# Editing a nanobody against CutA

The target is the divalent-cation tolerance protein CutA: MSDGNNLVVVFVTAPDGSVASTLARRLVEERLVACVNIVPGVRSLYWWQSEVQESDEVLMLLKARREDVGVIAERIGGLHPYEVPEVVATDVVGGLAAYLDWVRAETERE

The starting nanobody, numbered sequentially along its chain: QVQLVESGGGLVQAGGSLRLSCAASGSISDFFIMGWYRQAPGKQRELVAAITIDGKTYYADSVKGRFTLSRDNAKNTVYLQMNSLKPEDTAVYYCNVKDGSDYWGQGTQVTVSS

The predicted pose of the binder on its target:
């Protein structure tokens, strides 16, 4: 079992698959993330303008280095169409060693 | 630094149409997302429509089928065609550009009378 202590999964929501795909492509191309899973069919409930709102959204799962969370959040803040987008990270506690190594390799930047 | 200038707002009767324009001071071909937001009195600003760098569009449910977003890269301009306007569409409409930085226009008033 390989240690995932320098890796994270970052959760990001987007208004639809088109926005999610465009954000995902940019982040992968910049090597900020190794990959993005795009999960449709998310129903979000939240307080907005003093009412509970409901909306259909898309969830993005980013695989990245812990040290890059700040840059990822800032980049998404400057690209995402929401004024305050959801960007939340959780630690990877472990996984398949080859996969974790691949995440590290694909997020190396010169 | 990008400057955005909105135009095309005004007063219109319900059922009418308006076309908003947003001209950018520089090339828009590198902009990641461009779009329109609106803010009615006493409400928070909400996303109305957006177009991504690869030309795909998003519309809020409240405007789908009535509003059409397009762009002209040669003129560095984004358009919002608003048809079948309702009093609920009354707001200040803001153009927005994202390219790693966040740029806003000054806003244009749209008023839909019943």
């Amino acid at each position: 079992m390989s240690d995932g202590n320098n890796l994270v999964v970052v959760f990001v929501t987007a208004p639809d698959g088109s926005v999610a795909s465009t954000l995902a492509r940019r982040l992968v191309e910049e090597r900020l993330v190794a990959c993005v899973n795009i999960v449709p069919g998310v129903r979000s409930l939240y307080w907005w303008q003093s009412e509970v709102q409901e909306s259909d959204e898309v969830l993005m799962l980013l695989k990245a280095r812990r040290e890059d969370v700040g840059v990822i959040a800032e980049r998404i803040g400057g690209l995402h169409p929401y004024e305050v987008p959801e960007v939340v990270a959780t630690d990877v506690v472990g996984g398949l060693a080859a996969y974790l190594d691949w995440v590290r390799a694909e997020t190396e930047r010169e | 630094q990008v400057q955005l200038v909105e135009s095309g707002g005004g007063l219109v009767q319900a059922g009418g149409s308006l076309r908003l324009s947003c001209a950018a001071s520089g090339s828009i071909s590198d902009f990641f997302i461009m779009g329109w937001y609106r803010q009615a009195p006493g409400k928070q600003r909400e996303l109305v429509a957006a177009i991504t760098i690869d030309g795909k569009t998003y519309y809020a449910d409240s405007v789908k089928g009535r509003f059409t977003l397009s762009r002209d890269n040669a003129k560095n301009t984004v358009y919002l065609q608003m048809n079948s306007l309702k009093p609920e569409d009354t707001a200040v409409y803001y153009c927005n550009v994202k390219d790693g930085s966040d740029y806003w226009g000054q806003g244009t008033q749209v008023t839909v009378s019943s």

Every structure and outcome here is a computed prediction, untested by experiment.

## F32->V/Y58->F

Our first template is the starting nanobody. Its F32, in CDR1, lies against the target's helical residues T22, L23, R26 and L79, while Y58, in CDR2, rests on the target's P15 and D16. This candidate shrinks the first to valine and removes the hydroxyl from the second.

The pair is expected to hurt. The binder has no reliable placement, so we cannot inspect new contacts or say which edit is responsible.

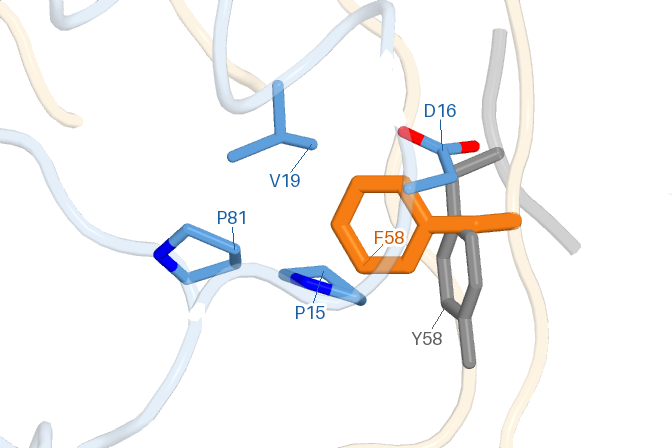
Y58->F near the target's P15, D16, V19 and P81, with the old side chain in gray, the new one in orange and target residues in blue. These views use one predicted model apiece and draw its polar contacts as dashes; the text counts only contacts that most of the models share.

## F32->H/Y58->F

Here Y58 again becomes phenylalanine beside the target's P15 and D16, and F32, on the helical patch, becomes histidine, a smaller and more polar ring.

This candidate underperforms in silico, and its position on CutA is uncertain. Histidine may suit the target's leucines poorly, but the missing hydroxyl could matter too.

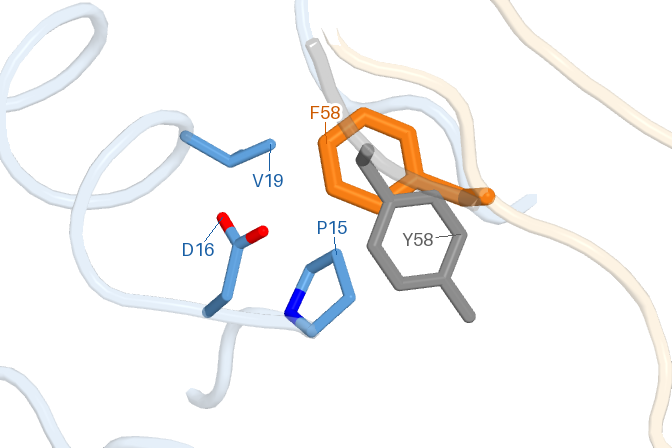
Y58->F with the target's P15, D16 and V19.

## F32->V/Y58->L

Now both rings give way to branched aliphatic side chains: valine where F32 meets the target's helices, and leucine where Y58 meets its P15 and D16.

The edits are predicted to be deleterious, with no dependable binding geometry. Both remain hydrophobic, which suggests that this alone is insufficient at one site or both. We keep the starting template.

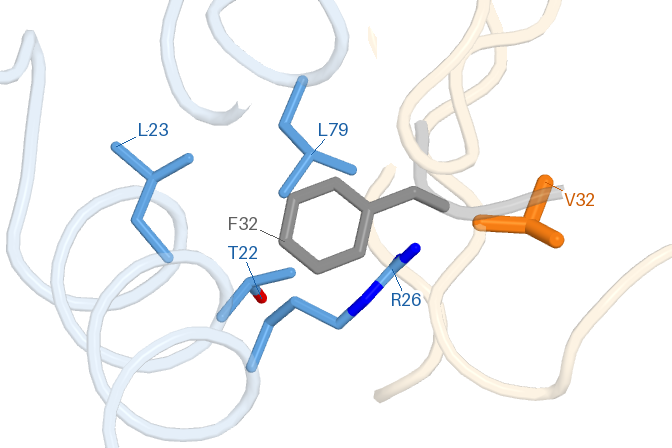
F32->V facing the target's T22, L23, R26 and L79.

## D102->S

Let's move to CDR3, where D102 makes no lasting contact with the target. Serine removes its negative charge and keeps a small polar group.

The modelled interface improves greatly, and this candidate becomes the template. S102 also stays clear of CutA, so contacts do not explain the gain. Perhaps the loop adopts its binding shape more readily, or losing a charge helps near an acidic target.

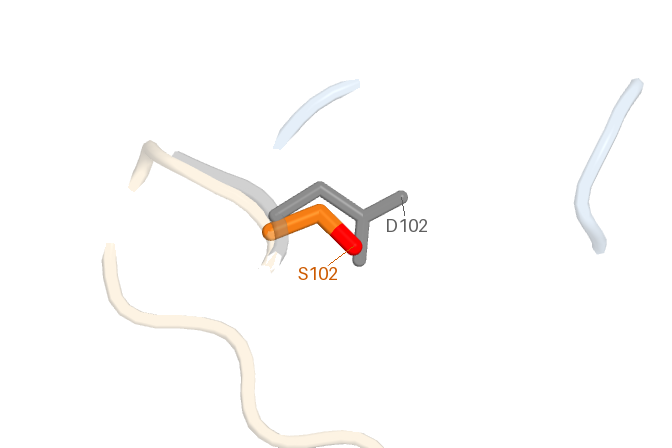
D102->S, with no target residue close enough to be drawn.

## F32->W

This time F32 changes alone. Tryptophan offers a larger aromatic surface to the patch formed by the target's T22, L23, R26 and L79.

The candidate underperforms badly in silico. W32 still reaches T22, R26 and L79, but loses L23. The likely issue is shape: the double ring may be unable to settle against the helices as phenylalanine does.

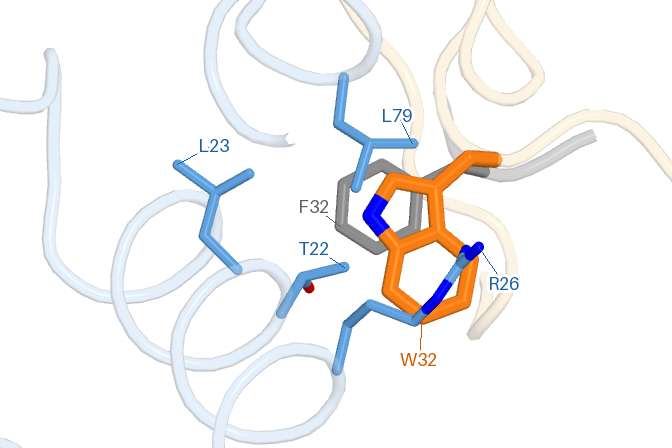
W32 in the F32->W edit, beside the target's T22, L23, R26 and L79.

## T52->L/K56->S

In CDR2, T52 sits against the target's T22, and K56 against its S18. One edit adds a longer nonpolar side chain, and the other trims a long, charged one.

Together they are expected to help, and both enter the template. L52 spreads across the target's S18, V19 and T22, while S56 only grazes S18. Covering the hydrophobic V19 is a plausible source of the gain, though we cannot separate it from the removal of lysine.

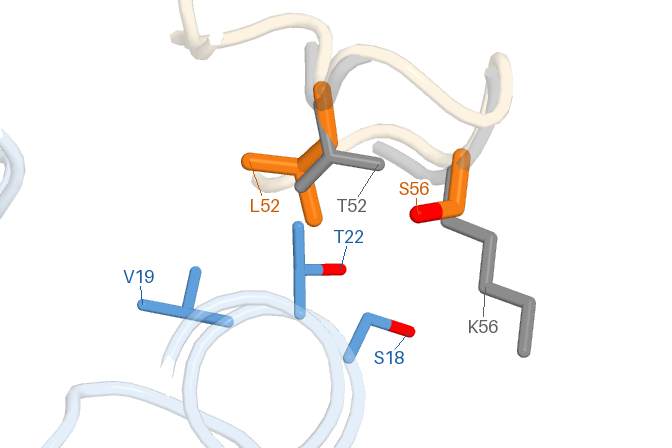
T52->L/K56->S alongside the target's S18, V19 and T22.

## F32->Y/D54->R

Next, F32 gains a hydroxyl at the helical patch, and CDR2's D54 reverses its charge. D54, which began with a hydrogen bond to the target's T22, only brushes it in this template.

The pair is predicted to be strongly deleterious, and the binder finds no convincing position. A hydroxyl near the target's leucines could be costly, as could an arginine near its R25 and R26. Either might be responsible.

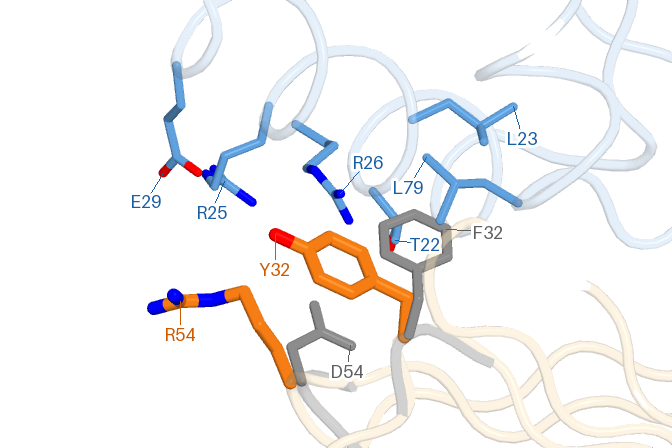
F32->Y/D54->R with the target's T22, L23, R25, R26, E29 and L79.

## I53->S

The binder's I53, also in CDR2, makes only glancing contact with the target's T22. Serine makes this position small and polar.

This edit is expected to hurt. S53 has the same faint contact, so the interface offers no explanation. Isoleucine may support the loop that presents its neighbours, and it stays in the template.

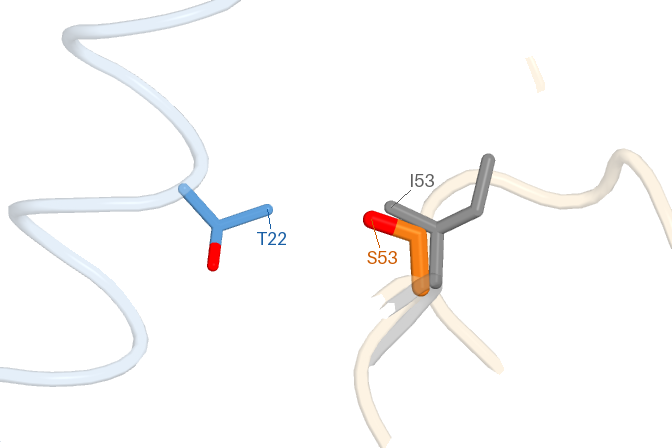
I53->S near the target's T22.

## Y58->K

Y58 now changes alone. Its ring rests on the target's P15 and D16, and lysine brings a positive charge to that acidic neighbourhood.

The modelled interface deteriorates sharply. K58 keeps P15 and forms a salt bridge with D16, and the binder's D54 regains its hydrogen bond to T22. However, the binder's L47 loses the target's P81, and L52 loses S18. An exposed salt bridge apparently cannot replace the fit that tyrosine gives this region.

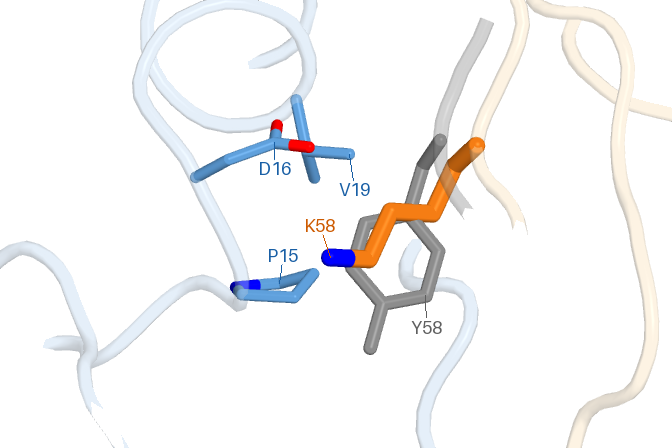
Y58->K beside the target's P15, D16 and V19.

## G100->T

G100, in CDR3, makes a backbone-to-backbone hydrogen bond with the target's G78. Threonine adds a branched side chain here.

The candidate underperforms the template in silico. The hydrogen bond disappears, leaving T100 with just a light touch on the target's R26. Glycine probably permits a close approach or backbone bend that a side chain obstructs.

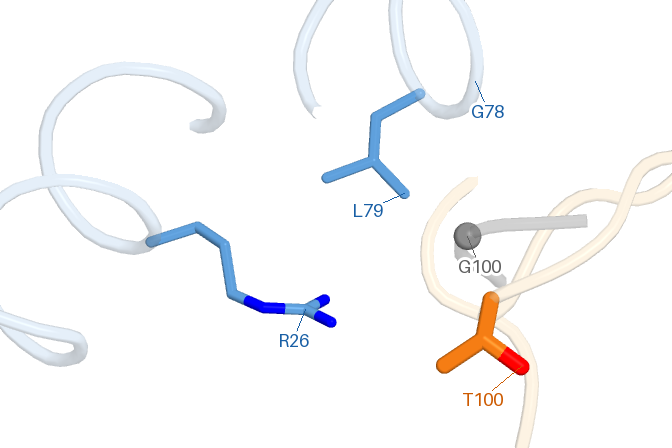
G100->T with the target's R26, G78 and L79.

## D99->E

Next door, the binder's D99 skims the target's R26, G78 and L79. Glutamate carries the same charge one carbon farther out.

The edit is predicted to be neutral. E99 skims R75, G78 and L79, trading one marginal arginine contact for another, which may be why little changes. The template retains aspartate.

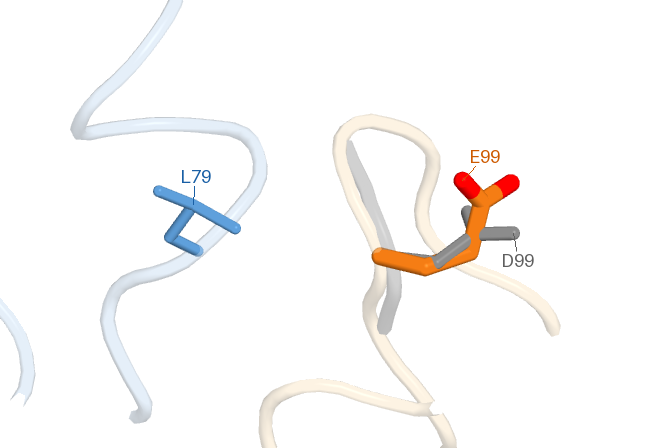
D99->E near the target's L79.

## I33->V/T57->I

I33, in CDR1, leans on the target's P81, while T57, in CDR2, hardly reaches its D16. The first loses a carbon and the second becomes nonpolar.

This candidate outperforms the template in silico and replaces it. V33 lightly touches L79 and P81, and I57 has no persistent partner on CutA. Elsewhere, the binder's D54 hydrogen-bonds to T22 and its K98 gains a hydrogen bond to the backbone of the target's Y82, while Y58 lets go of D16. The benefit may come from a subtle reseating of the binder, which we cannot assign to either edit.

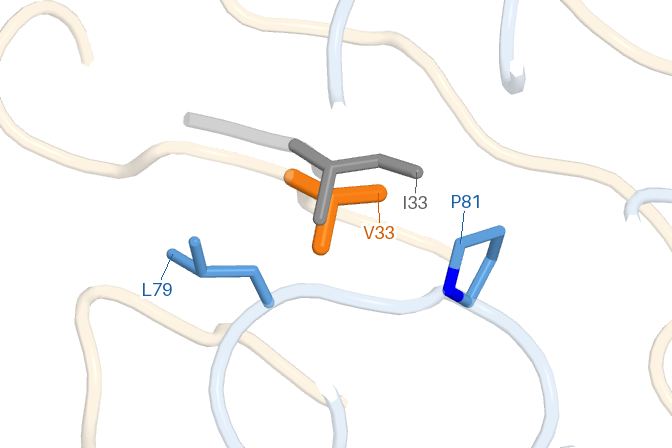
I33->V with the target's L79 and P81.

## K98->N

K98, in CDR3, runs along the target's G78 and L79 and hydrogen-bonds to the backbone of H80 and Y82. Asparagine can also donate hydrogen bonds, but it is shorter and uncharged.

The edit is expected to hurt severely, and no trustworthy complex emerges. Lysine likely supplies both the reach and the positive charge that suit backbone carbonyls at the end of a helix.

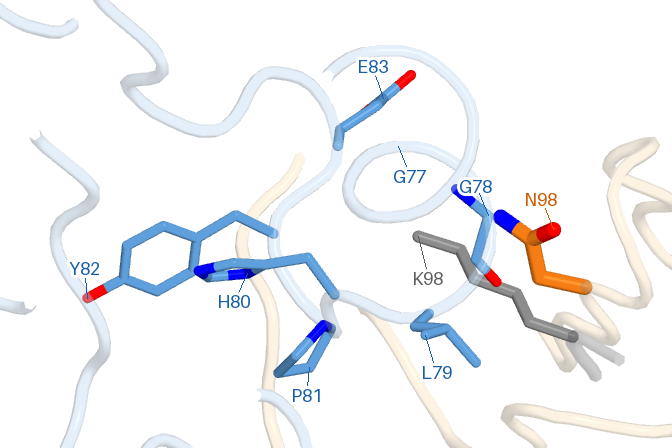
K98->N beside the target's stretch from G77 to E83.

## L52->H

In the current template, L52 covers the target's V19 and T22. Histidine puts a flat, polar ring in its place.

We see the modelled interface deteriorate markedly. H52 keeps V19 and reaches the target's P81, but gives up T22. This spot seems to prefer a flexible aliphatic side chain that can follow the helix surface.

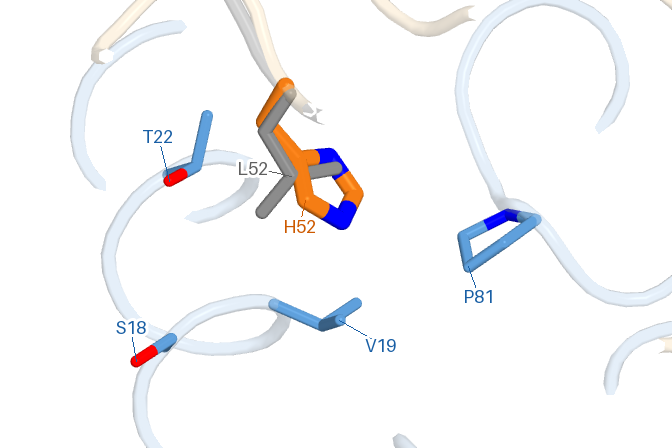
L52->H among the target's S18, V19, T22 and P81.

## Y58->N/G100->Q

This candidate puts amide side chains at two binder positions: Y58, which rests on the target's P15, and G100, whose backbone bonds to its G78.

The combination is predicted to be highly deleterious, leaving the binder's placement unresolved. That agrees with the earlier single edits at both positions, although we cannot divide the loss between them.

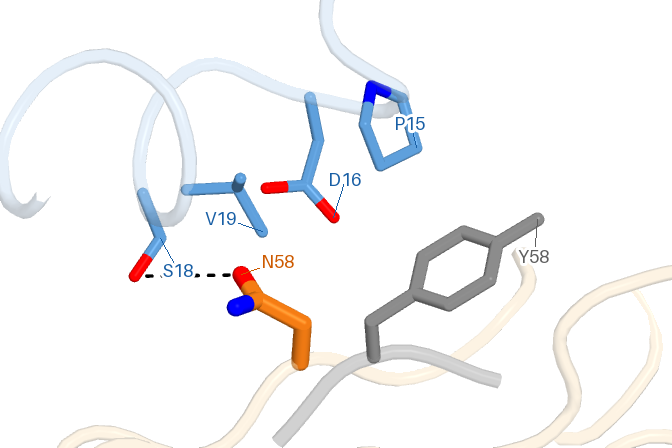
Y58->N with the target's P15, D16, S18 and V19.

## F32->G/Y58->I

Here glycine removes the F32 side chain from the target's helical patch, and isoleucine replaces the Y58 ring on its P15.

In silico, the candidate underperforms by a wide margin. G32 has no stable target contact, and I58 shifts to V19 and P81. The binder's V33 settles on the target's L79, but L47 loses Y82, K98 loses L79, and G100 loses its bond to G78. Losses this widespread suggest that one or both rings help position the whole binder.

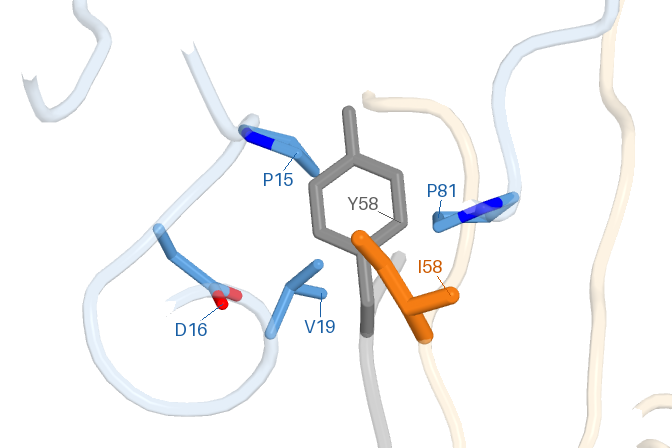
Y58->I near the target's P15, D16, V19 and P81.

## F32->L/L52->F

Now two binder residues exchange identities: F32, against the target's T22, L23, R26 and L79, and L52, against its V19 and T22.

The swap is expected to hurt considerably, and the binding arrangement becomes uncertain. Overall composition is unchanged, so placement of the ring seems to matter, though neither edit is tested alone.

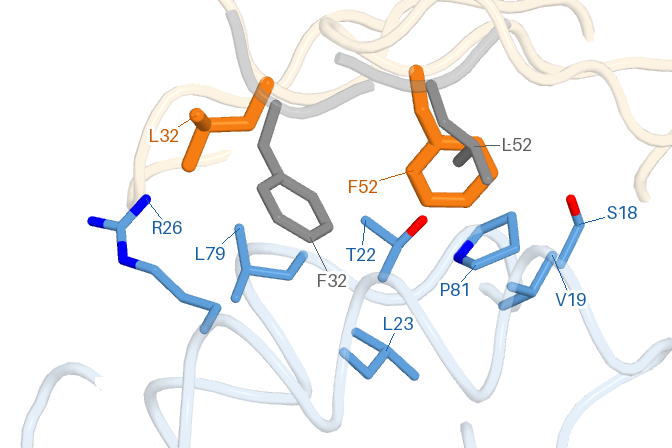
F32->L/L52->F with the target's S18, V19, T22, L23, R26, L79 and P81.

## S56->V

We return to CDR2, where S56 only grazes the target's S18 and T22. Valine is compact too, but branched and nonpolar.

The edit is predicted to be beneficial and joins the template. V56 nestles against S18 and V19. The binder's V33 also closes onto P81, D54 presses against T22, and K98 adds a hydrogen bond to the backbone of the target's G77. Valine probably extends the hydrophobic surface beside L52, covering V19 where neither lysine nor serine does.

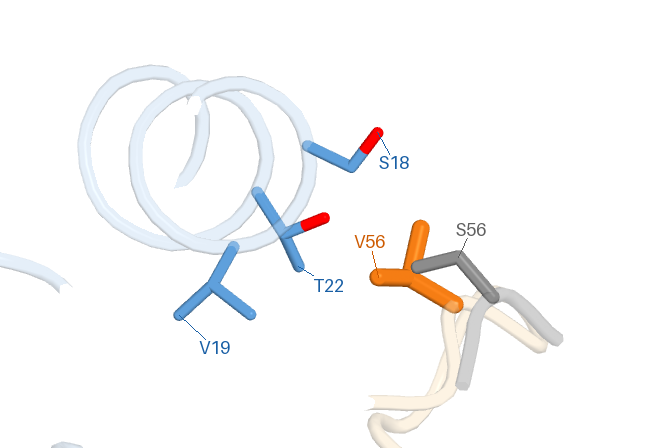
S56->V against the target's S18, V19 and T22.

## The best design: I33->V/T52->L/K56->V/T57->I/D102->S

This template is the best design overall. It far outperforms the starting nanobody in silico, with a confidently predicted interface.

Its sequence: QVQLVESGGGLVQAGGSLRLSCAASGSISDFFVMGWYRQAPGKQRELVAAILIDGVIYYADSVKGRFTLSRDNAKNTVYLQMNSLKPEDTAVYYCNVKDGSSYWGQGTQVTVSS

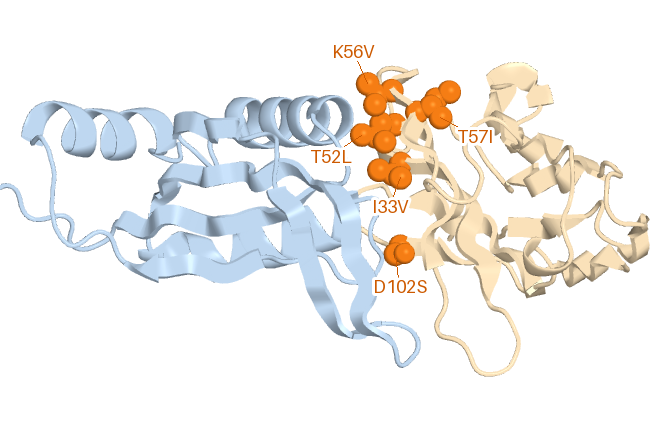
The final complex, with the target in pale blue, the binder in pale orange and side chains that differ from the start as orange spheres.

So what does CutA want from a binder? On its helices, the predictions favor phenylalanine at binder position 32, against T22, L23, R26 and L79, and aliphatic side chains at 52 and 56 around V19. The binder's D54 hydrogen-bonds to the target's T22, and tyrosine is favored at 58, over P15.

Along the target's G77 to Y82, they favor a long, positive lysine at binder position 98 and glycine at 100, both bonding to backbone. The framework contributes contacts that no edit tests: Y37 and L47 at the target's P81, K43 and Q44 at its W48 and Q49, and R45 and W104 at its E83, with R45 forming a salt bridge.

At the binder's periphery, the predictions favor serine over aspartate at 102, isoleucine at 53, and V33 with I57 as a pair, while either acidic residue serves at 99. They argue against enlarging the ring at 32, putting histidine at 52, trading Y58 for a salt bridge, shortening K98 or adding a side chain at 100.